Interviewer: The target is the bacterial thiamine biosynthesis protein ThiS: MIIYLNGEEHQIEAGTSLTTLVSGLVADPRGVAIERNRIIVMKSQWDQTILADGDQLEFVQFVGGG

The starting binder is an antibody Fv, with heavy (HC) and light (LC) chains each numbered sequentially: VH: QVQLQQPGAELVKPGASVKLSCKASGYDFLFDSIHWVKQRPGRGLEWIGRISPLFNLIAYNEKFKSKATLTVDKPSSTAYMALSSLTSADSAVYYCARKARKRRGGIDYWGQGTTLTVSS VL: QAVVTQESALTTSPGETVTLTCRSSTGAVTERHHANWVQEKPDHLFTGLIGGTNERMPGVPARFSGSLIGDKAALTITGGQTEDEAIYFCALSYNGQRVFGGGTKLTVL

Predicted complex (target, then binder):
Amino acid sequence: MIIYLNGEEHQIEAGTSLTTLVSGLVADPRGVAIERNRIIVMKSQWDQTILADGDQLEFVQFVGGG
Amino acid sequence: QVQLQQPGAELVKPGASVKLSCKASGYDFLFDSIHWVKQRPGRGLEWIGRISPLFNLIAYNEKFKSKATLTVDKPSSTAYMALSSLTSADSAVYYCARKARKRRGGIDYWGQGTTLTVSS
Amino acid sequence: QAVVTQESALTTSPGETVTLTCRSSTGAVTERHHANWVQEKPDHLFTGLIGGTNERMPGVPARFSGSLIGDKAALTITGGQTEDEAIYFCALSYNGQRVFGGGTKLTVL
Repeated sequence: MIIYLNGEEHQIEAGTSLTTLVSGLVADPRGVAIERNRIIVMKSQWDQTILADGDQLEFVQFVGGG
Repeated sequence: QVQLQQPGAELVKPGASVKLSCKASGYDFLFDSIHWVKQRPGRGLEWIGRISPLFNLIAYNEKFKSKATLTVDKPSSTAYMALSSLTSADSAVYYCARKARKRRGGIDYWGQGTTLTVSS
Repeated sequence: QAVVTQESALTTSPGETVTLTCRSSTGAVTERHHANWVQEKPDHLFTGLIGGTNERMPGVPARFSGSLIGDKAALTITGGQTEDEAIYFCALSYNGQRVFGGGTKLTVL
């Protein structure tokens, strides 16, 4: 299925949680904040957040930069 | 104001490699993607690929997968495209362009392009 | 392999409304194609106009608008001006791959 990461298409398997996605994308997720479809998803909710086709993910407030 | 700064010209010999630079300023480099486009006279525009700096995620046009390599240097807000095994068919103008991170964002700001000439 | 087709040339006059179109070989153009319109002026001066089918980019004059008309993406210039003489490219997205049209040369007489 297709999701959008900061406006670019990204293919994932169905049933992927937000936690699984983040761990594959960023080395240090501790400073990461995520909006899903323009709504903040708190880190305590990431394990329970199963991504859907067409989800718009915007990574914000990334601490530790590059 | 958003700017993408590219060298104006590069002259290289056949068989060599070149690394084209694209220095971004005026926006948060990490959060928007950089797209690379080739223009030859009479052949229009060809999309080469894009790189998302925050994720280091790269997508290539299959035609360019063995020709181009996209990288970024996050501290300097600079994107690079390396082209290998150059031939005269690689002579073109190469642009970098930003795509805004918003869902409805588009490729909005373009560099002035680098004219690559592959000549013996 | 998708082909994106545009009018090769169009002529308009100052003050006139003109519509440029962008057709996909795969069928109707939809919001999922994320139509993107860019303007090329001499010497290789590219400026993005429209993203996501209809989102005008910052600083783009309001006379430029994007839409879907029938099966095509469209760029409409309402009250065109002499400085709008340029080449206009559309690009469509197919599974993260971008395909440019051949460009439309707009002449303003």

Where do they meet?

Designer: HC Phe31, Leu54 and Phe55 cover a hydrophobic patch around the target's Leu25, Phe59 and Val60. HC Ser33, His35 and Arg50 surround target Glu8, while CDR-H3 reaches Gly7 and Glu58. All structures and outcomes here are computed, not measured.

Interviewer: What happens with HC K102R and LC H34L?

Designer: This candidate is predicted to bind more tightly and becomes the running best. The contacts don't explain why: in CDR-H3, Arg102 only grazes target Glu58, where lysine makes a salt bridge, and in CDR-L1, Leu34 gives up histidine's hydrogen bond and packing with target Tyr4.

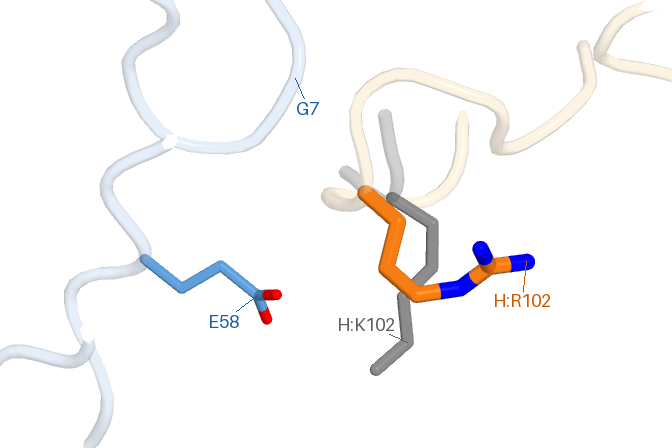
HC K102R near target Gly7 and Glu58, with the old side chain gray, the new one orange and target residues blue. Dashes in these pictures mark polar contacts in a single prediction; the text goes by what most predictions agree on, which may be fewer bonds.

Interviewer: How about HC L54F with HC R104P?

Designer: Predicted binding is about the same, so neither is kept. In CDR-H2, the larger Phe54 adds target Val26 to leucine's contact with Phe59, without evident benefit. HC position 104 has no lasting contact before or after.

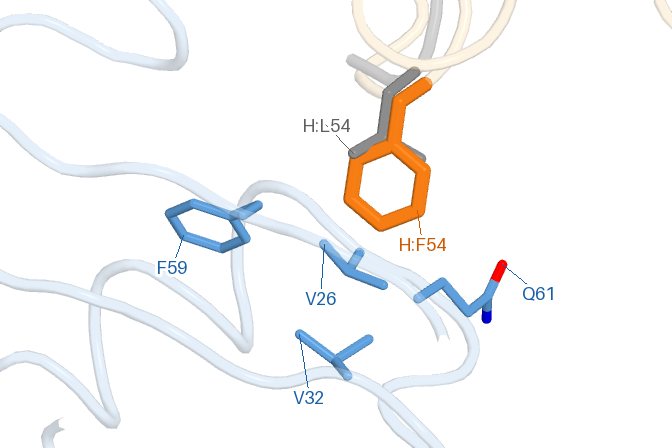
HC L54F with target Val26, Val32, Phe59 and Gln61.

Interviewer: And HC L54F paired with HC R103Y?

Designer: That is a better predicted binder, and both edits carry forward. Phe54 now lies against target Val26, Val32 and Phe59. Tyr103 packs against target Tyr4 and Gln56, as arginine does, and LC Arg32 gains a salt bridge to target Asp53. An aromatic ring may suit Tyr4 better, though neither edit appears alone.

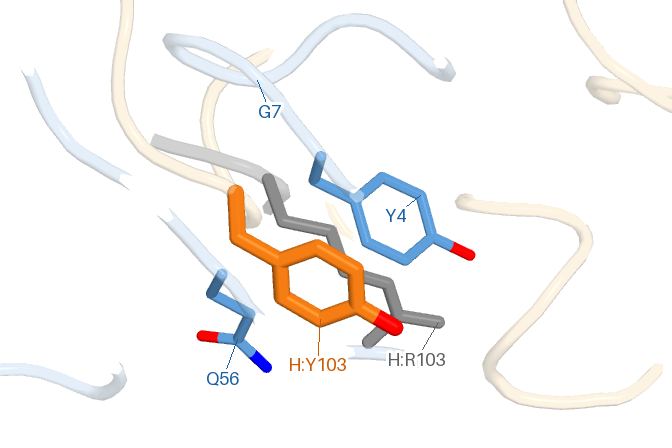
HC R103Y with target Tyr4, Gly7 and Gln56.

Interviewer: What do HC F31R and HC L57R do?

Designer: They are predicted to destabilize the complex greatly and are dropped. In CDR-H1, Phe31 covers target Phe59, Val60 and Gln61 and makes a backbone hydrogen bond to Asn6; arginine retains only Val60. Arg57 trades packing on target His10 and Leu25 for a hydrogen bond to His10. Both bring charge to a largely nonpolar surface, a plausible cost.

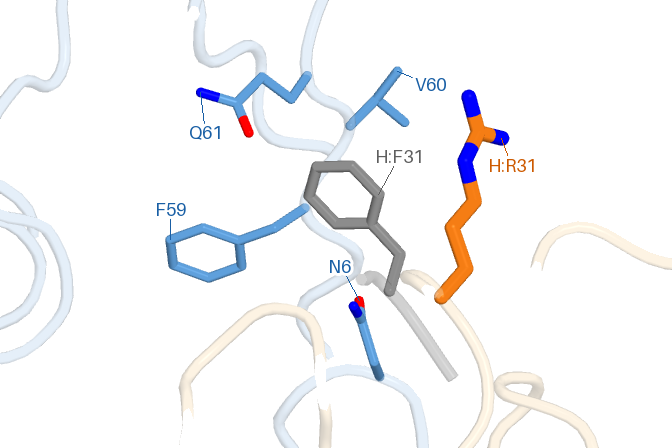
HC F31R with target Asn6, Phe59, Val60 and Gln61.

Interviewer: What about LC L34H and LC G96M?

Designer: Predicted stability hardly moves, and the running best stands. His34 restores the hydrogen bond and packing with target Tyr4. In CDR-L3, Met96 keeps glycine's backbone hydrogen bond to target Glu9 and adds packing on Glu9 and His10. Extra contact brings no net gain here.

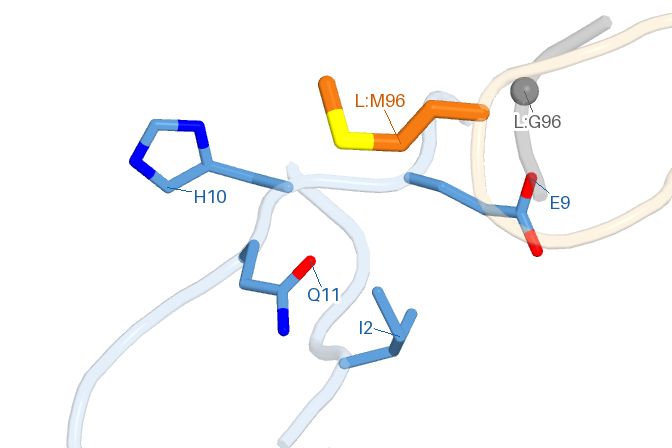
LC G96M with target Glu9 and His10.

Interviewer: How does the candidate with HC F31E and HC Y103L fare?

Designer: It is a much poorer predicted binder and is set aside. Glu31 merely brushes target Asn6, abandoning phenylalanine's contacts with Phe59, Val60 and Gln61. Leu103 still packs against target Tyr4 and Gln56, so I suspect mainly the carboxylate beside the hydrophobic patch.

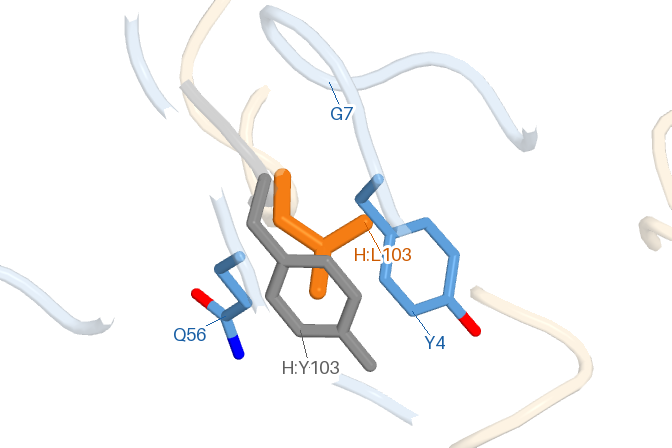
HC Y103L with target Tyr4, Gly7 and Gln56.

Interviewer: Take HC F55W with HC K99H.

Designer: The pair is predicted to bind far more weakly, so it is discarded. Trp55 touches the same target residues as phenylalanine: Leu5, Asn6, Leu25 and Phe59. However, neighbouring HC Phe54 loses Phe59, perhaps displaced by the bulkier ring. His99 stays against target Glu8 but lacks lysine's hydrogen bond to the Gly7 backbone. Either change could be responsible.

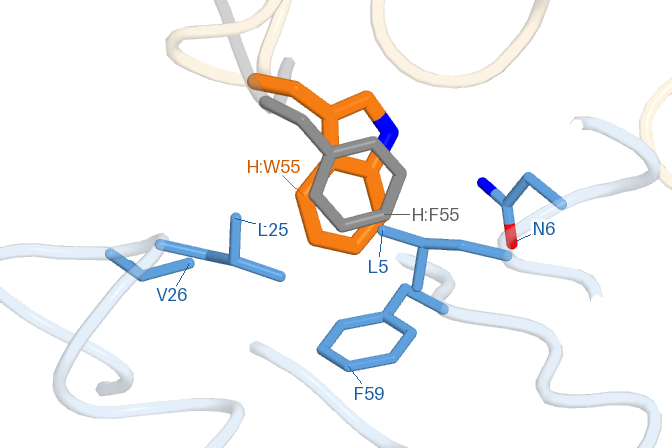
HC F55W with target Leu5, Asn6, Leu25 and Phe59.

Interviewer: What comes of HC F31H and HC R104P?

Designer: Together they are predicted to stabilize the complex, giving a new running best. His31 leaves target Phe59 but keeps Asn6 and Val60, and its polar ring hydrogen-bonds to the Gln61 backbone. Pro104 only skims target Gly7, but may stiffen CDR-H3, where Arg102 and Tyr103 now engage target Arg38. HC Arg50 loses its salt bridge to target Glu8. The credit belongs to the pair.

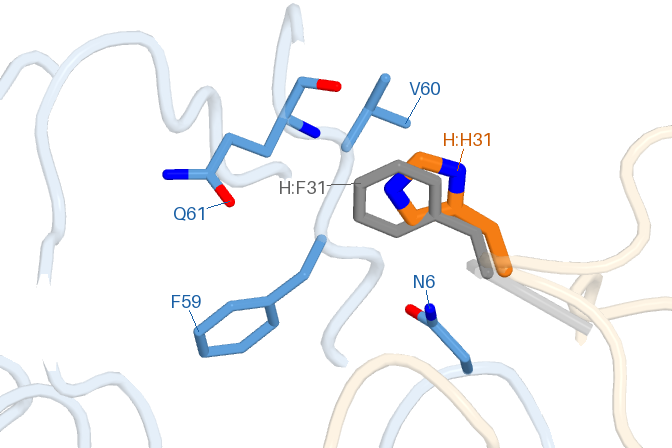
HC F31H with target Asn6, Phe59, Val60 and Gln61.

Interviewer: And HC H31I with HC R101T?

Designer: This candidate is predicted to bind much more weakly and goes no further. Ile31 loses both of histidine's hydrogen bonds and its Val60 packing. Arg101 has a salt bridge to target Glu58, a backbone hydrogen bond with Gly7 and packing on Asn6, Glu58 and Val60. Short, neutral threonine keeps only Asn6, so two likely anchors go at once.

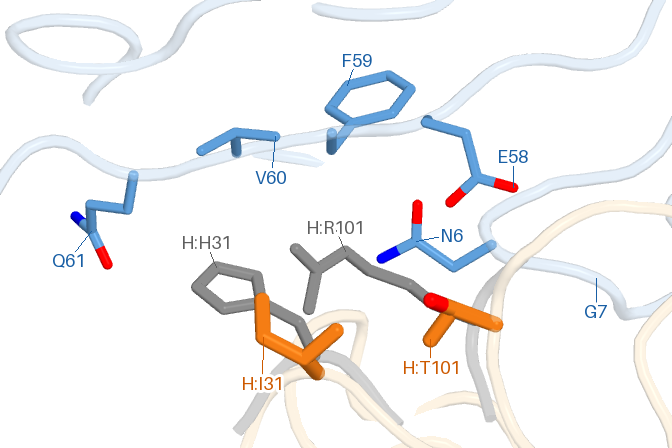
HC R101T and HC H31I with target Asn6, Gly7, Glu58, Val60 and Gln61.

Interviewer: What about LC H33Q and LC G96Q?

Designer: They leave predicted binding essentially unchanged and are not adopted. In CDR-L1, position 33 has no persistent target contact either way. Gln96 adds packing on target Glu9 and preserves the backbone hydrogen bond, as methionine does, which suggests the side chain matters little there.

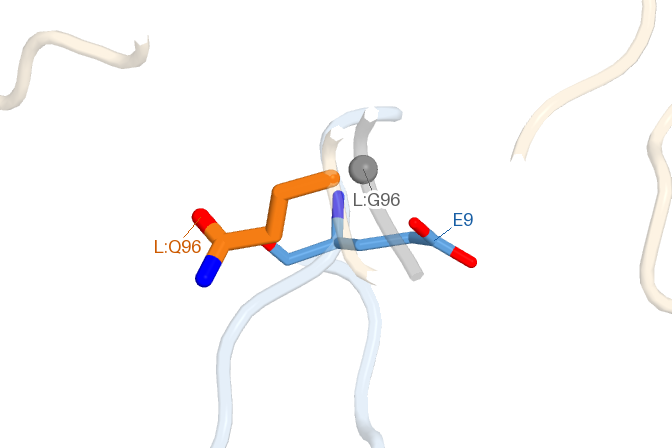
LC G96Q with target Glu9.

Interviewer: How do HC K99R and HC R102D turn out?

Designer: They are predicted to destabilize the complex severely, so the running best stays. Arg99 gains a salt bridge to target Glu8 but, like histidine, loses the hydrogen bond to Gly7. Arg102 packs against target Arg38 despite their shared charge; Asp102 instead sits near Glu58, where repulsion is likely. HC His31 also loses its contacts, suggesting a wider shift.

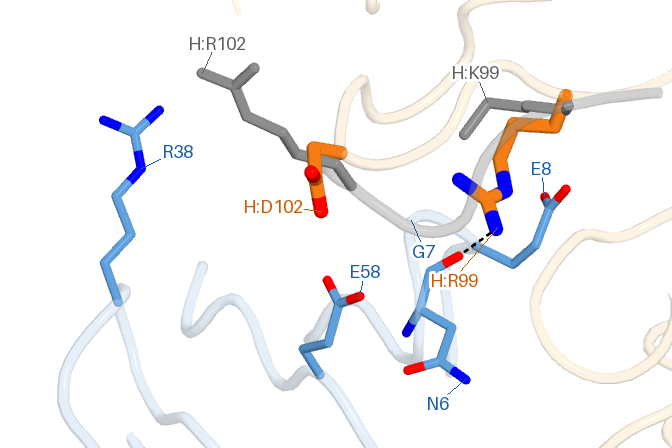
HC K99R and HC R102D with target Gly7, Glu8, Arg38 and Glu58.

Interviewer: What happens with HC H31L and LC S93N?

Designer: The result is a poorer predicted binder, and neither edit is retained. Leu31 keeps target Asn6 and Val60, but its side chain cannot hydrogen-bond to Gln61. In CDR-L3, Asn93 gains a hydrogen bond to target Glu9, which serine scarcely reaches. The lost bond may matter more than the new one.

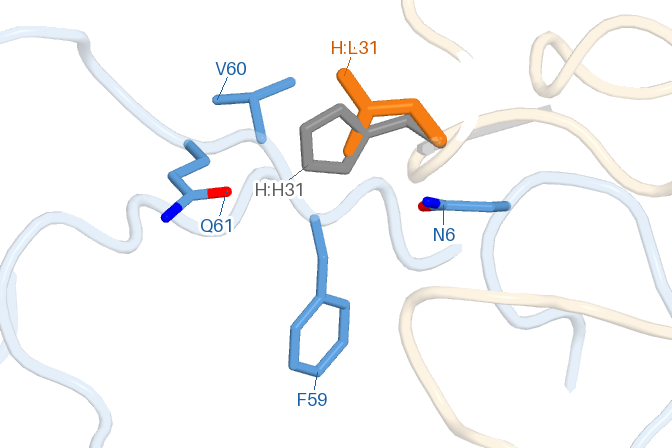
HC H31L with target Asn6, Val60 and Gln61.

Interviewer: And HC H31T with HC Y103L?

Designer: Again the candidate is predicted to bind more weakly and is passed over. Small Thr31 keeps the backbone bond to target Asn6 but loses Val60 and Gln61. Leu103 this time holds none of tyrosine's contacts with target Tyr4, Gln56 or Arg38. Either loss could contribute.

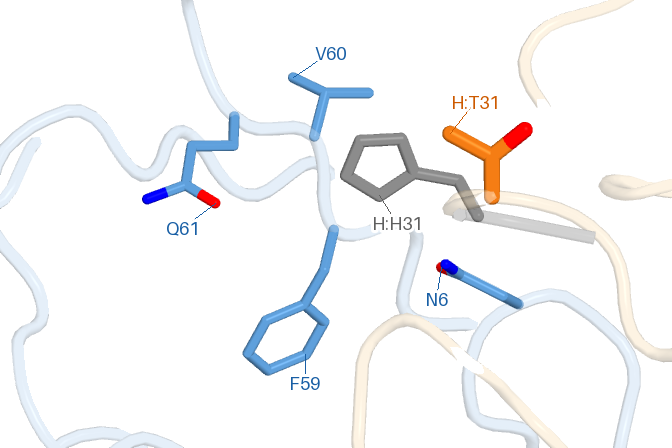
HC H31T with target Asn6, Val60 and Gln61.

Interviewer: What do HC S33R and HC A100I give?

Designer: A far poorer predicted binder, which is rejected. Arg33 replaces serine's hydrogen bond to target Glu8 with bonds to the Leu5 and Asn6 backbone, while Ile100 loses alanine's faint touch on Asn6. HC Arg101 loses its bonds to target Gly7 and Glu58, so the added bulk may push CDR-H3 out of place.

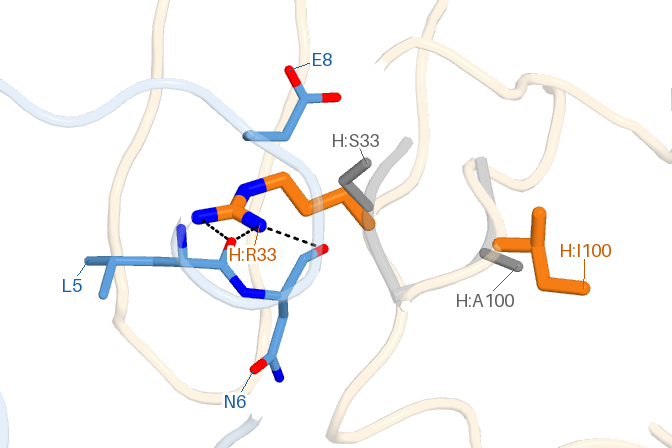
HC S33R and HC A100I with target Leu5, Asn6 and Glu8.

Interviewer: What about HC F55K with HC Y103R?

Designer: These are predicted to destabilize the complex sharply and are left out. Lys55 keeps target Leu25 and picks up Val26, but loses Leu5, Asn6 and Phe59; a flexible, charged chain probably fills this hydrophobic spot poorly. Arg103 holds none of tyrosine's contacts.

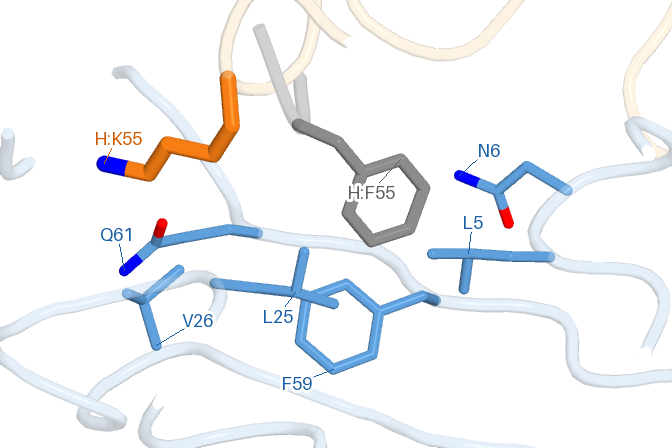
HC F55K with target Leu5, Asn6, Leu25, Val26 and Phe59.

Interviewer: Which design comes out best overall?

Designer: The one carrying HC F31H, L54F, K102R, R103Y and R104P, plus LC H34L. It is predicted to bind far more tightly than the start, with a confidently modelled interface.

Its sequence is: VH: QVQLQQPGAELVKPGASVKLSCKASGYDFLHDSIHWVKQRPGRGLEWIGRISPFFNLIAYNEKFKSKATLTVDKPSSTAYMALSSLTSADSAVYYCARKARRYPGGIDYWGQGTTLTVSS VL: QAVVTQESALTTSPGETVTLTCRSSTGAVTERHLANWVQEKPDHLFTGLIGGTNERMPGVPARFSGSLIGDKAALTITGGQTEDEAIYFCALSYNGQRVFGGGTKLTVL

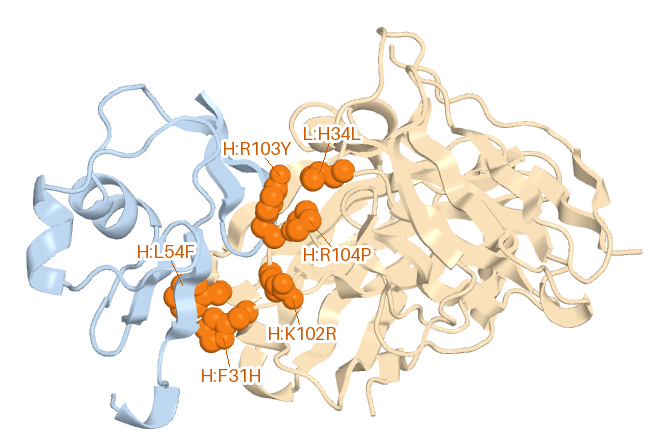
The whole final complex, with the target pale blue, the binder pale orange and side chains that differ from the start as orange spheres.

Interviewer: So what does this target want from a binder?

Designer: With the caution that every edit comes paired, the predictions favor phenylalanines at HC 54 and 55 over the target's Leu5, Leu25, Val26 and Phe59, and a ring at HC 31, particularly histidine, against Val60 and Gln61. Around target Gly7 and Glu8, they favor small Ser33 and Lys99 on HC, alongside the unvaried His35 and Arg50. HC Arg101 supplies a long, positive partner for target Glu58, and HC Tyr103 an aromatic one for Tyr4 and Gln56. The light chain seems more tolerant, holding target Glu9 through its backbone.

The predictions argue against charge at HC 31, 55 or 57, an acid at HC 102, a short side chain at HC 101, and extra bulk at HC 33, 55 or 100.